The target was the putative Rho GTPase-activating protein C1565.02c from Schizosaccharomyces pombe.

Target sequence: GPEFEHDLERLCFIGGYDNDNDKVIVVVTKNLELFKKYDDINLIKEAYNHVHKLIQKDERYTAVFFAHDSTVFSYLGLSLKAYYGMDYYLHKNVKAVYVIHTDWMSKVAIRTLLSIASPKFTRKFRYLNSISDLNKYIPLSHLKLPPIVYEFDRNVEPA

Starting minibinder sequence: DDDDIDDLFNFTSGNPKERVKAVIPVLEKLIKKAKKSGSSGSELKVKQLRALLSALEEFLKKLD

Predicted complex (target, then binder):
């Protein structure tokens, strides 16, 4: 229904465009919690159906994940399903993946998962401690980000 | 240090089963290091690392 589609947009959306005018896909991992209220859904299938509407098979793109605290560990099984459910073109066409606010343990978990998949794919990942660090790669003026990500950034200590 | 994590996971080749097997000793090394530190939070780190190792070992069984 409409609420489910709104929650998918809160989870994953086009945040803007990079300096090459390629799409920037933003994922706010805290918003995975919005899906606890739904019964009998295949969230990974629905999420990728949503992403396929955002990114076409011939498009290069950048991904930005806003990860809060221990979100990866809260959804470790879901993360494995998401990785193995990723269509090849999404894997091939991503220019870089920025993961912001990753704690030490989440970084170990992500590196574990990526080491299984492909060493070449792991080279696309960058782990950032703040939104301002992202500005070095994607001008923040090109992005429309929800307020929650800025609120978290204001409270994060430097690395 | 977070930079040391990337060095530990610098695998160049192998099929997925071989890469899973190569990650296991890396996780065991991190567990040993966390146990030796004795710092605040080391018990949580060990618990989380062991959960990850268990998940990885379970995944390895599914590759057969």
């Amino acid at each position: 229904g409409p609420e489910f589609e709104h929650d998918l947009e809160r989870l994953c959306f086009i945040g803007g465009y990079d300096n090459d005018n390629d799409k920037v896909i933003v994922v706010v991992t805290k918003n995975l919690e919005l899906f606890k209220k739904y019964d009998d859904i295949n969230l990974i299938k629905e999420a990728y159906n949503h992403v396929h509407k955002l990114i076409q098979k011939d498009e290069r793109y950048t991904a930005v994940f806003f990860a809060h605290d221990s979100t990866v560990f809260s959804y470790l099984g879901l993360s494995l399903k998401a990785y193995y459910g990723m269509d090849y073109y999404l894997h091939k066409n991503v220019k870089a993946v920025y993961v912001i606010h990753t704690d030490w343990m989440s970084k170990v978990a992500i590196r574990t998962l990526l080491s299984i998949a492909s060493p070449k794919f792991t080279r696309k990942f960058r782990y950032l401690n703040s939104i301002s660090d992202l500005n070095k790669y994607i001008p923040l003026s090109h992005l429309k980000l929800p307020p929650i990500v800025y609120e978290f950034d204001r409270n994060v200590e430097p690395a | 240090d977070d930079d040391d994590i990337d060095d530990l996971f610098n695998f160049t080749s192998g099929n997925p089963k071989e890469r899973v097997k190569a990650v296991i000793p890396v996780l065991e090394k991190l567990i040993k290091k966390a146990k030796k530190s004795g710092s605040s939070g080391s018990e949580l780190k060990v618990k989380q690392l062991r959960a990850l190792l268990s998940a990885l070992e379970e995944f390895l069984k599914k590759l057969d």

All structures and binding effects described here were computed, and only experiments could confirm them.

## Trial 1: F9N+N10K

Judged against the starting design, the first incumbent, the F9N+N10K variant's predicted hold on the target was far looser. Binder Phe9 had rested against target Arg111 and Thr112, with a backbone hydrogen bond to the arginine, which binder Asn10 only grazed. The variant could not be placed reliably. Losing the aromatic ring was the likelier cause, although the changes were not tested separately.

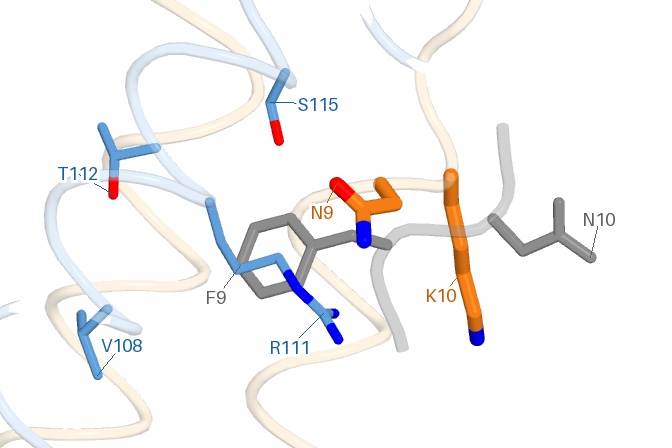
F9N+N10K near target Val108, Arg111, Thr112 and Ser115, with old side chains in gray, new ones in orange and target residues in blue. These views use one predicted model apiece and draw its polar contacts as dashes; the discussion ignores those that don't recur across predictions.

## Trial 2: R19N

Taken on its own, R19N appeared to disfavor binding in the prediction. Arg19, in the binder's second helix, had hydrogen-bonded to the backbone of target Ser115, Ile116 and Ala117. Asparagine can also donate hydrogen bonds, but it was probably too short to reach these partners, and no dependable bound arrangement emerged.

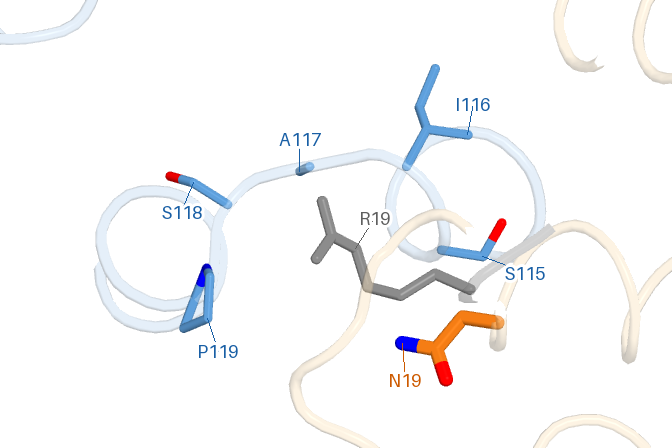
R19N beside the target stretch from Ser115 to Pro119.

## Trial 3: F11I

Following F11I, the binder was expected to bind more tightly, and it became the incumbent. This loop position touched target Ser115 both before and after. Elsewhere, binder Ile5 and Leu56 gained contact with target Arg111 and Leu76, respectively, while losses included the salt bridge from binder Asp6 to target Lys107. These exchanges did not clearly explain the gain.

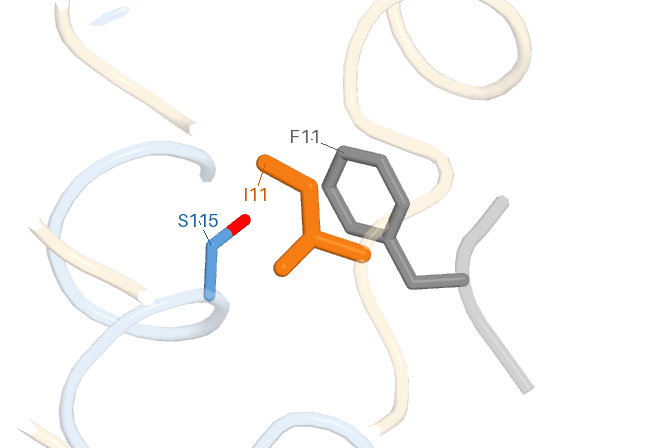
F11I next to target Ser115.

## Trial 4: D2Y+F9Y+R19Y+V20I

The binder bearing D2Y+F9Y+R19Y+V20I was predicted to underperform the incumbent by a wide margin. Binder Asp2 had formed a salt bridge with target Lys107, and binder Arg19 and Val20 had both lain against target Ile116. The variant's contacts were uncertain, but tyrosines could not supply the aspartate's charge and probably could not reproduce the arginine's hydrogen bonds.

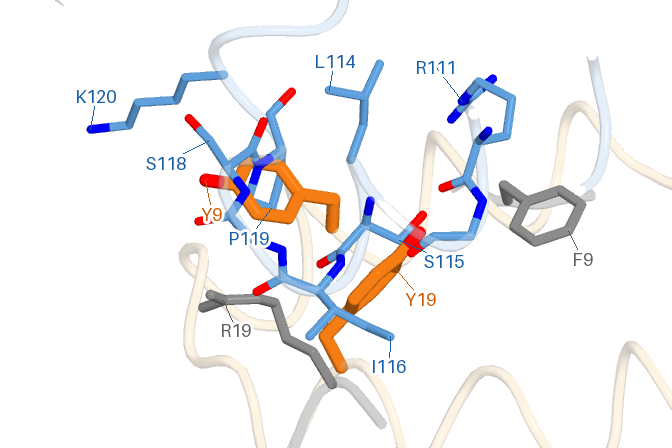
R19Y and F9Y laid onto the earlier design's pose, near target Arg111, Thr112, Ser115 and Ile116.

## Trial 5: D2L+F9D+L27N+L49I

It seemed that D2L+F9D+L27N+L49I left computed affinity much lower. Binder Asp9 gained a salt bridge to target Arg111, and binder Asn27 a hydrogen bond to target Thr112, while position 49 kept its partners. However, the phenylalanine's packing against target Val108, Arg111 and Thr112 was gone, as was position 2's salt bridge to target Lys107. Polar groups pay a price for leaving water, so the new bonds may have been poor compensation.

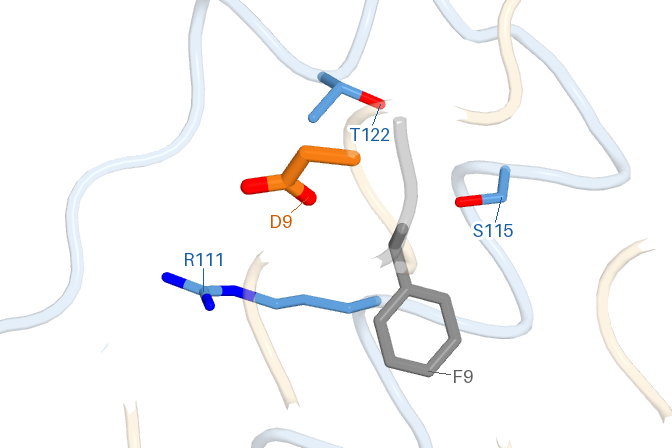
F9D near target Arg111, Ser115 and Thr122, with the old binder laid onto the new pose.

## Trial 6: K45R+Q48N+L52M+L56V

The modelled interaction with the target benefited from K45R+Q48N+L52M+L56V, and this set was carried forward with F11I. All four changes lay in the binder's third helix. Arg45 added target Met105 to an existing contact with target Trp104, and binder Asn48 added target Phe73. Binder Met52 gave up target Thr112 but reached target Phe73 and Val108, perhaps because its flexible chain suited this hydrophobic surface.

The binder's smaller Val56 largely withdrew from the interface, while its Phe59 and Leu63 gained contact with target Tyr84. No single change could be given the credit.

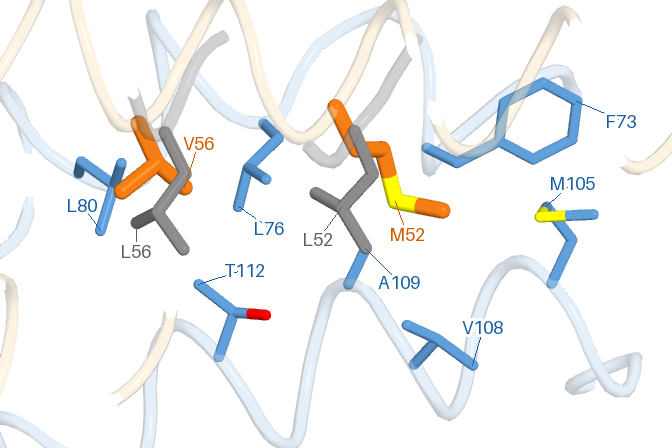
L52M and L56V among target Phe73, Leu76, Leu80, Met105, Val108, Ala109 and Thr112.

## Trial 7: R45I+N48W+L49V+F59I

Compared with the incumbent, the R45I+N48W+L49V+F59I variant had a much looser predicted hold. Binder positions 45, 48 and 49 had together covered target Phe73, Trp104 and Met105, and binder Phe59 had met target Leu80, Lys81 and Tyr84. No trustworthy complex emerged. Enlarging one side chain while shrinking three may have spoiled the fit of this helix.

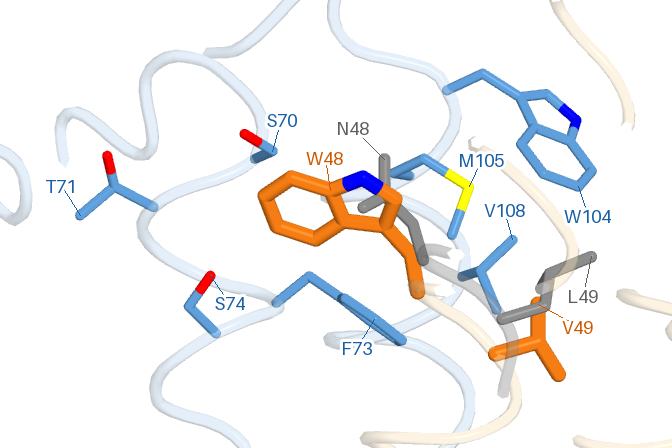
N48W and L49V near target Phe73, Trp104 and Met105.

## Trial 8: I5F+D6W+R19Q+M52L

Taken together, I5F+D6W+R19Q+M52L appeared to disfavor modelled binding strongly. Binder Ile5 had fitted against target Trp104, Val108 and Arg111, and binder Asp6 had paired with that arginine's charge. The variant's position was unresolved. Crowding by the new rings, loss of the salt bridge and replacement of binder Arg19 and Met52 were all possible causes.

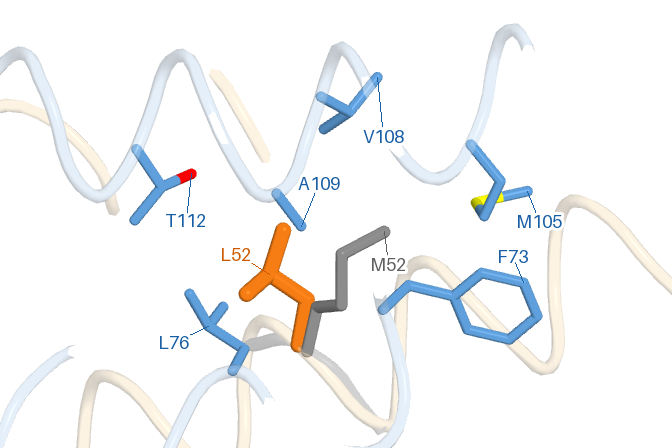
M52L laid onto the earlier design's pose, near target Phe73, Leu76, Met105 and Val108.

## Trial 9: N10D

Following N10D, the binder was expected to bind about as tightly as the incumbent, which was retained. Neither side chain at this loop position made lasting contact with the target, which probably explained why the added charge mattered little. Binder Phe59 lost touch with target Lys81 at no evident cost.

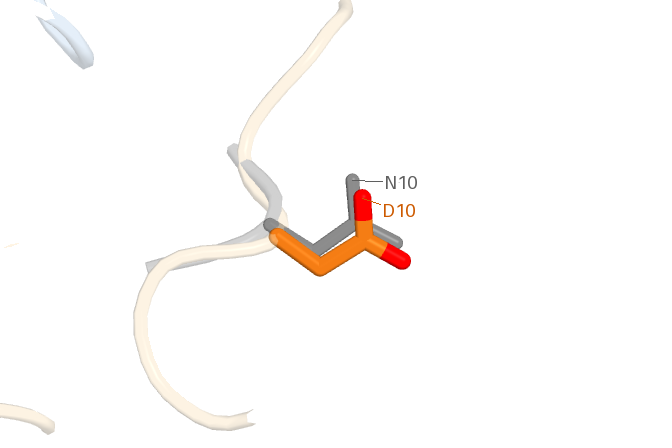
N10D, with no target residue close enough to be drawn.

## Trial 10: D2E+F9W+L27I+N48L

The binder bearing D2E+F9W+L27I+N48L fell far short of the incumbent in the prediction. Its placement was unreliable, although three changes kept their chemical class. Tryptophan may have been too large where binder Phe9 had met target Val108, Arg111 and Thr112. Replacing binder Asn48, next to target Phe73 and Met105, could also have contributed.

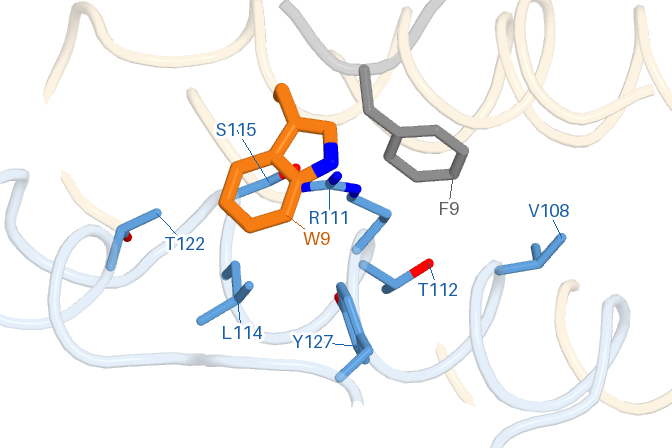
F9W laid onto the earlier design's pose, near target Val108, Arg111, Thr112 and Ser115.

## Trial 11: D1A+R19K+M52K+V56K

D1A+R19K+M52K+V56K seemed to leave predicted affinity far lower. Binder Met52 had nestled among target Phe73, Leu76, Met105, Val108 and Ala109, with binder Val56 at the edge of that patch. No convincing arrangement was found, plausibly because charged lysines are costly to bury there. Lysine at position 19 also offered fewer hydrogen-bond donors than arginine.

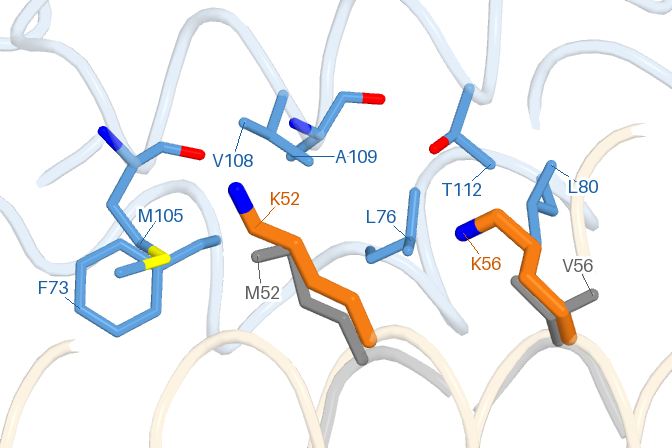
M52K and V56K laid onto the earlier design's pose, near target Phe73, Leu76, Leu80 and Met105.

## Trial 12: A55Q

The computed interaction was essentially unaffected by A55Q, and the change was not kept. Binder Ala55, in the third helix, had only brushed target Gly77 and Leu80. Glutamine formed hydrogen bonds to the backbone of target Leu76 and Gly77, but these may merely have replaced equally good bonds to water.

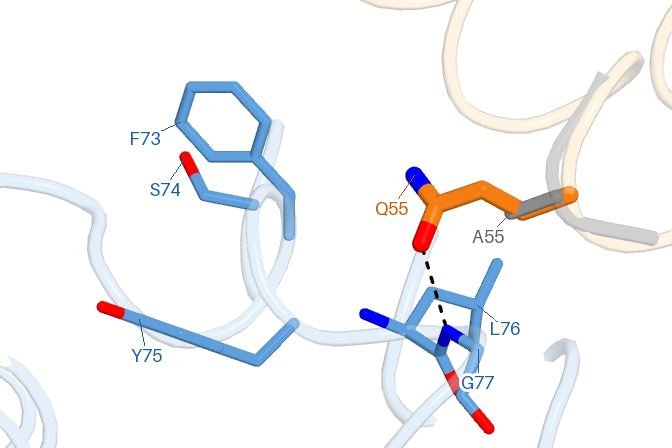
A55Q beside the target stretch from Phe73 to Gly77.

## Trial 13: F59N

Judged against the incumbent, the F59N variant's modelled grip was far looser. The ring of binder Phe59 had leaned on target Leu80, Lys81 and Tyr84, and without it the binder had no well-defined placement. A small polar amide probably could not replace that broad nonpolar surface.

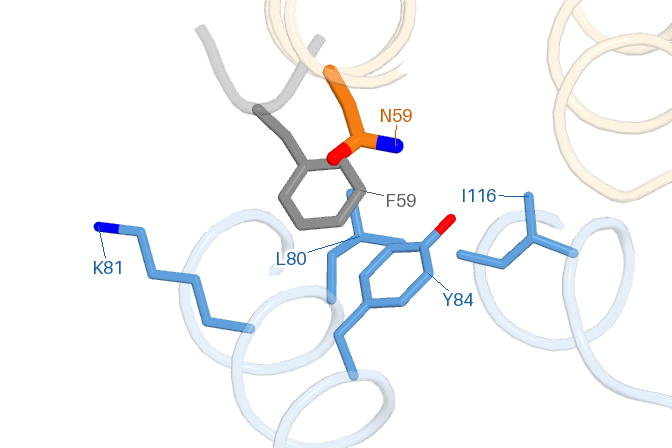
F59N near target Leu80, Lys81, Tyr84 and Ile116.

## Trial 14: D6S+R19E+R45Y+N48D

As a group, D6S+R19E+R45Y+N48D appeared to weigh heavily against predicted binding. The new contacts could not be established. Serine lacked binder Asp6's charge for target Arg111, and glutamate could not donate binder Arg19's hydrogen bonds to the target backbone. A negative charge at position 48 may also have suited target Phe73 and Met105 poorly.

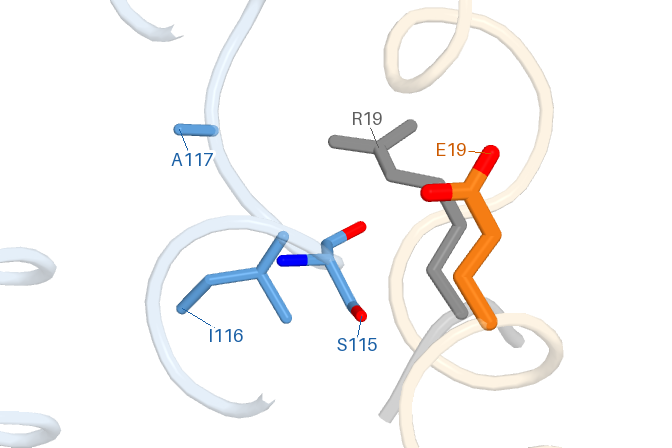
R19E laid onto the earlier design's pose, beside target Ser115, Ile116 and Ala117.

## Trial 15: D6S+L27S

Following D6S+L27S, the binder was expected to bind much less tightly. It could not be positioned with confidence, and losing binder Asp6's salt bridge to target Arg111 was one plausible reason. Binder Leu27 had only skimmed target Val108 and Thr112, but serine there may have weakened the binder's own hydrophobic core.

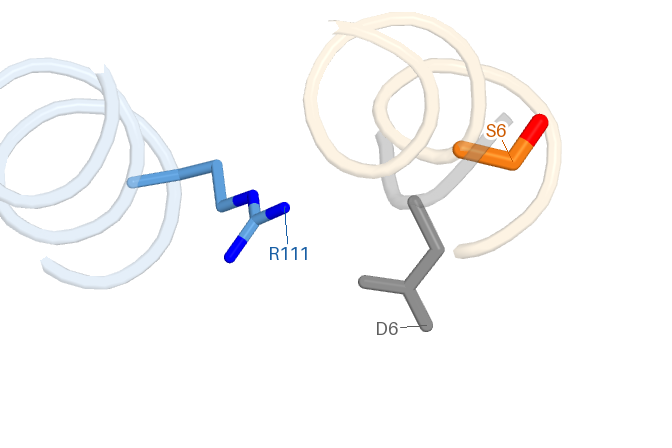
D6S next to target Arg111.

## Trial 16: P16M+L44I

The binder bearing P16M+L44I was predicted to outperform the incumbent and replaced it. Pro16, in the binder's second helix, had scarcely reached target Ile116, whereas the longer methionine settled against target Tyr83, Tyr84 and Ile116. Binder Val23 and Phe59 lost contact with target Thr112 and Lys81, respectively. Position 44 made no consistent target contact before or after, so the methionine's hydrophobic packing was the likelier source of the gain, though it was never tested alone.

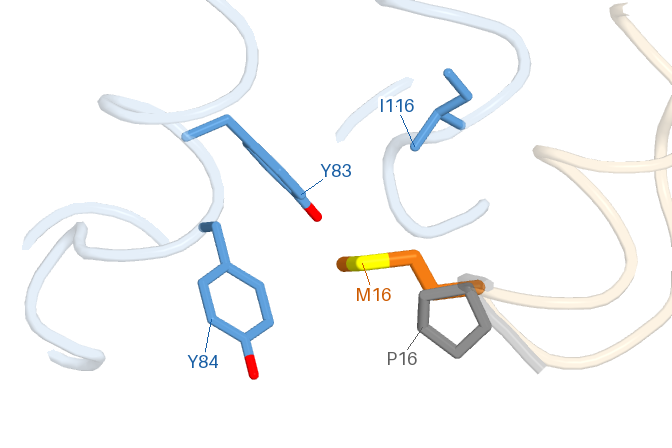
P16M near target Tyr83, Tyr84 and Ile116.

## Trial 17: D2V+I5V+F9Y+R19F

It seemed that D2V+I5V+F9Y+R19F left computed affinity much lower. Binder Asp2, Ile5 and Phe9 had lined the target helix from Trp104 to Thr112. The variant gave no reliable complex. Shortening position 5 may have thinned that packing, and phenylalanine at position 19 had no side-chain donors for the backbone of target Ser115, Ile116 and Ala117.

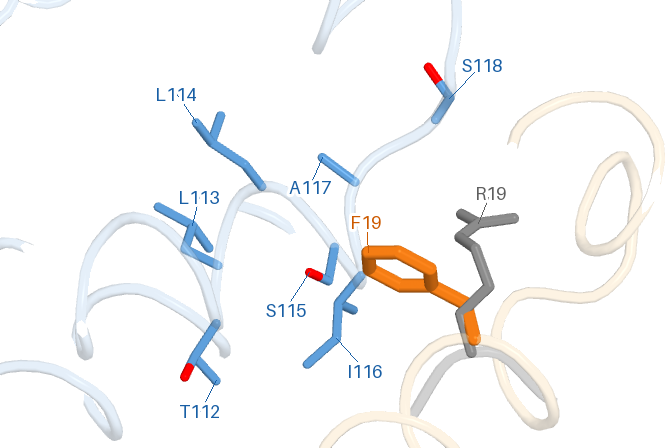
R19F laid onto the earlier design's pose, beside the target stretch from Thr112 to Ser118.

## Trial 18: F59T

The predicted interaction suffered greatly with F59T. Binder Phe59 had covered target Leu80 and Tyr84, and the threonine variant's placement was uncertain. As with asparagine, a small polar side chain was apparently no substitute for the ring.

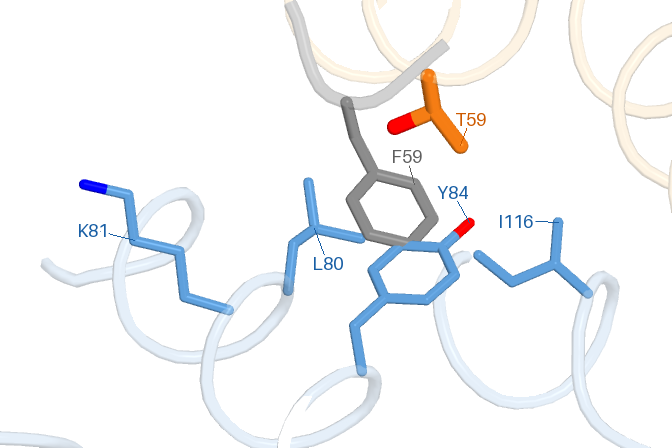
F59T near target Leu80, Lys81, Tyr84 and Ile116.

## The resulting design

The best design carried F11I+P16M+L44I+K45R+Q48N+L52M+L56V. It was predicted to bind far better than the starting design, with a confidently modelled interface.

Final sequence: DDDDIDDLFNITSGNMKERVKAVIPVLEKLIKKAKKSGSSGSEIRVKNLRAMLSAVEEFLKKLD

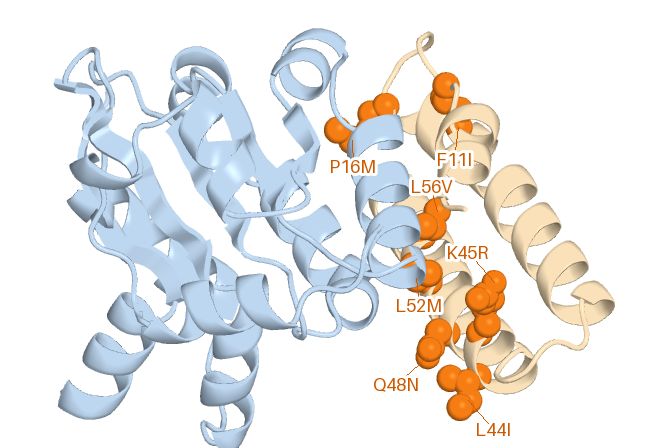
The whole final complex, with the target in pale blue, the binder in pale orange and side chains that differ from the start as orange spheres.

## What the predictions favored

The predictions favored broad nonpolar coverage of the target's helices. Binder Ile5 and Phe9 covered the face around target Val108 and Arg111, while binder Leu49 and Met52, flanked by Arg45 and Asn48, covered the patch around target Phe73, Trp104 and Met105. Near target Tyr84, the preferred binder residues were large and hydrophobic: Phe59, supported by two single changes, and Met16, supported only as part of a pair. Isoleucine was preferred to phenylalanine at binder position 11.

The favored polar anchors were a long hydrogen-bond donor, binder Arg19, reaching the backbone of target Ser115 to Ala117, and, less certainly, an acidic binder Asp6 facing target Lys107 and Arg111.

The clearest things to avoid were small polar residues at binder position 59 and shortening Arg19 to asparagine. Combined changes also argued against replacing binder Phe9 or putting lysines at positions 52 and 56. Extra hydrogen bonds or salt bridges did not by themselves ensure better predicted binding, especially when hydrophobic packing was given up for them.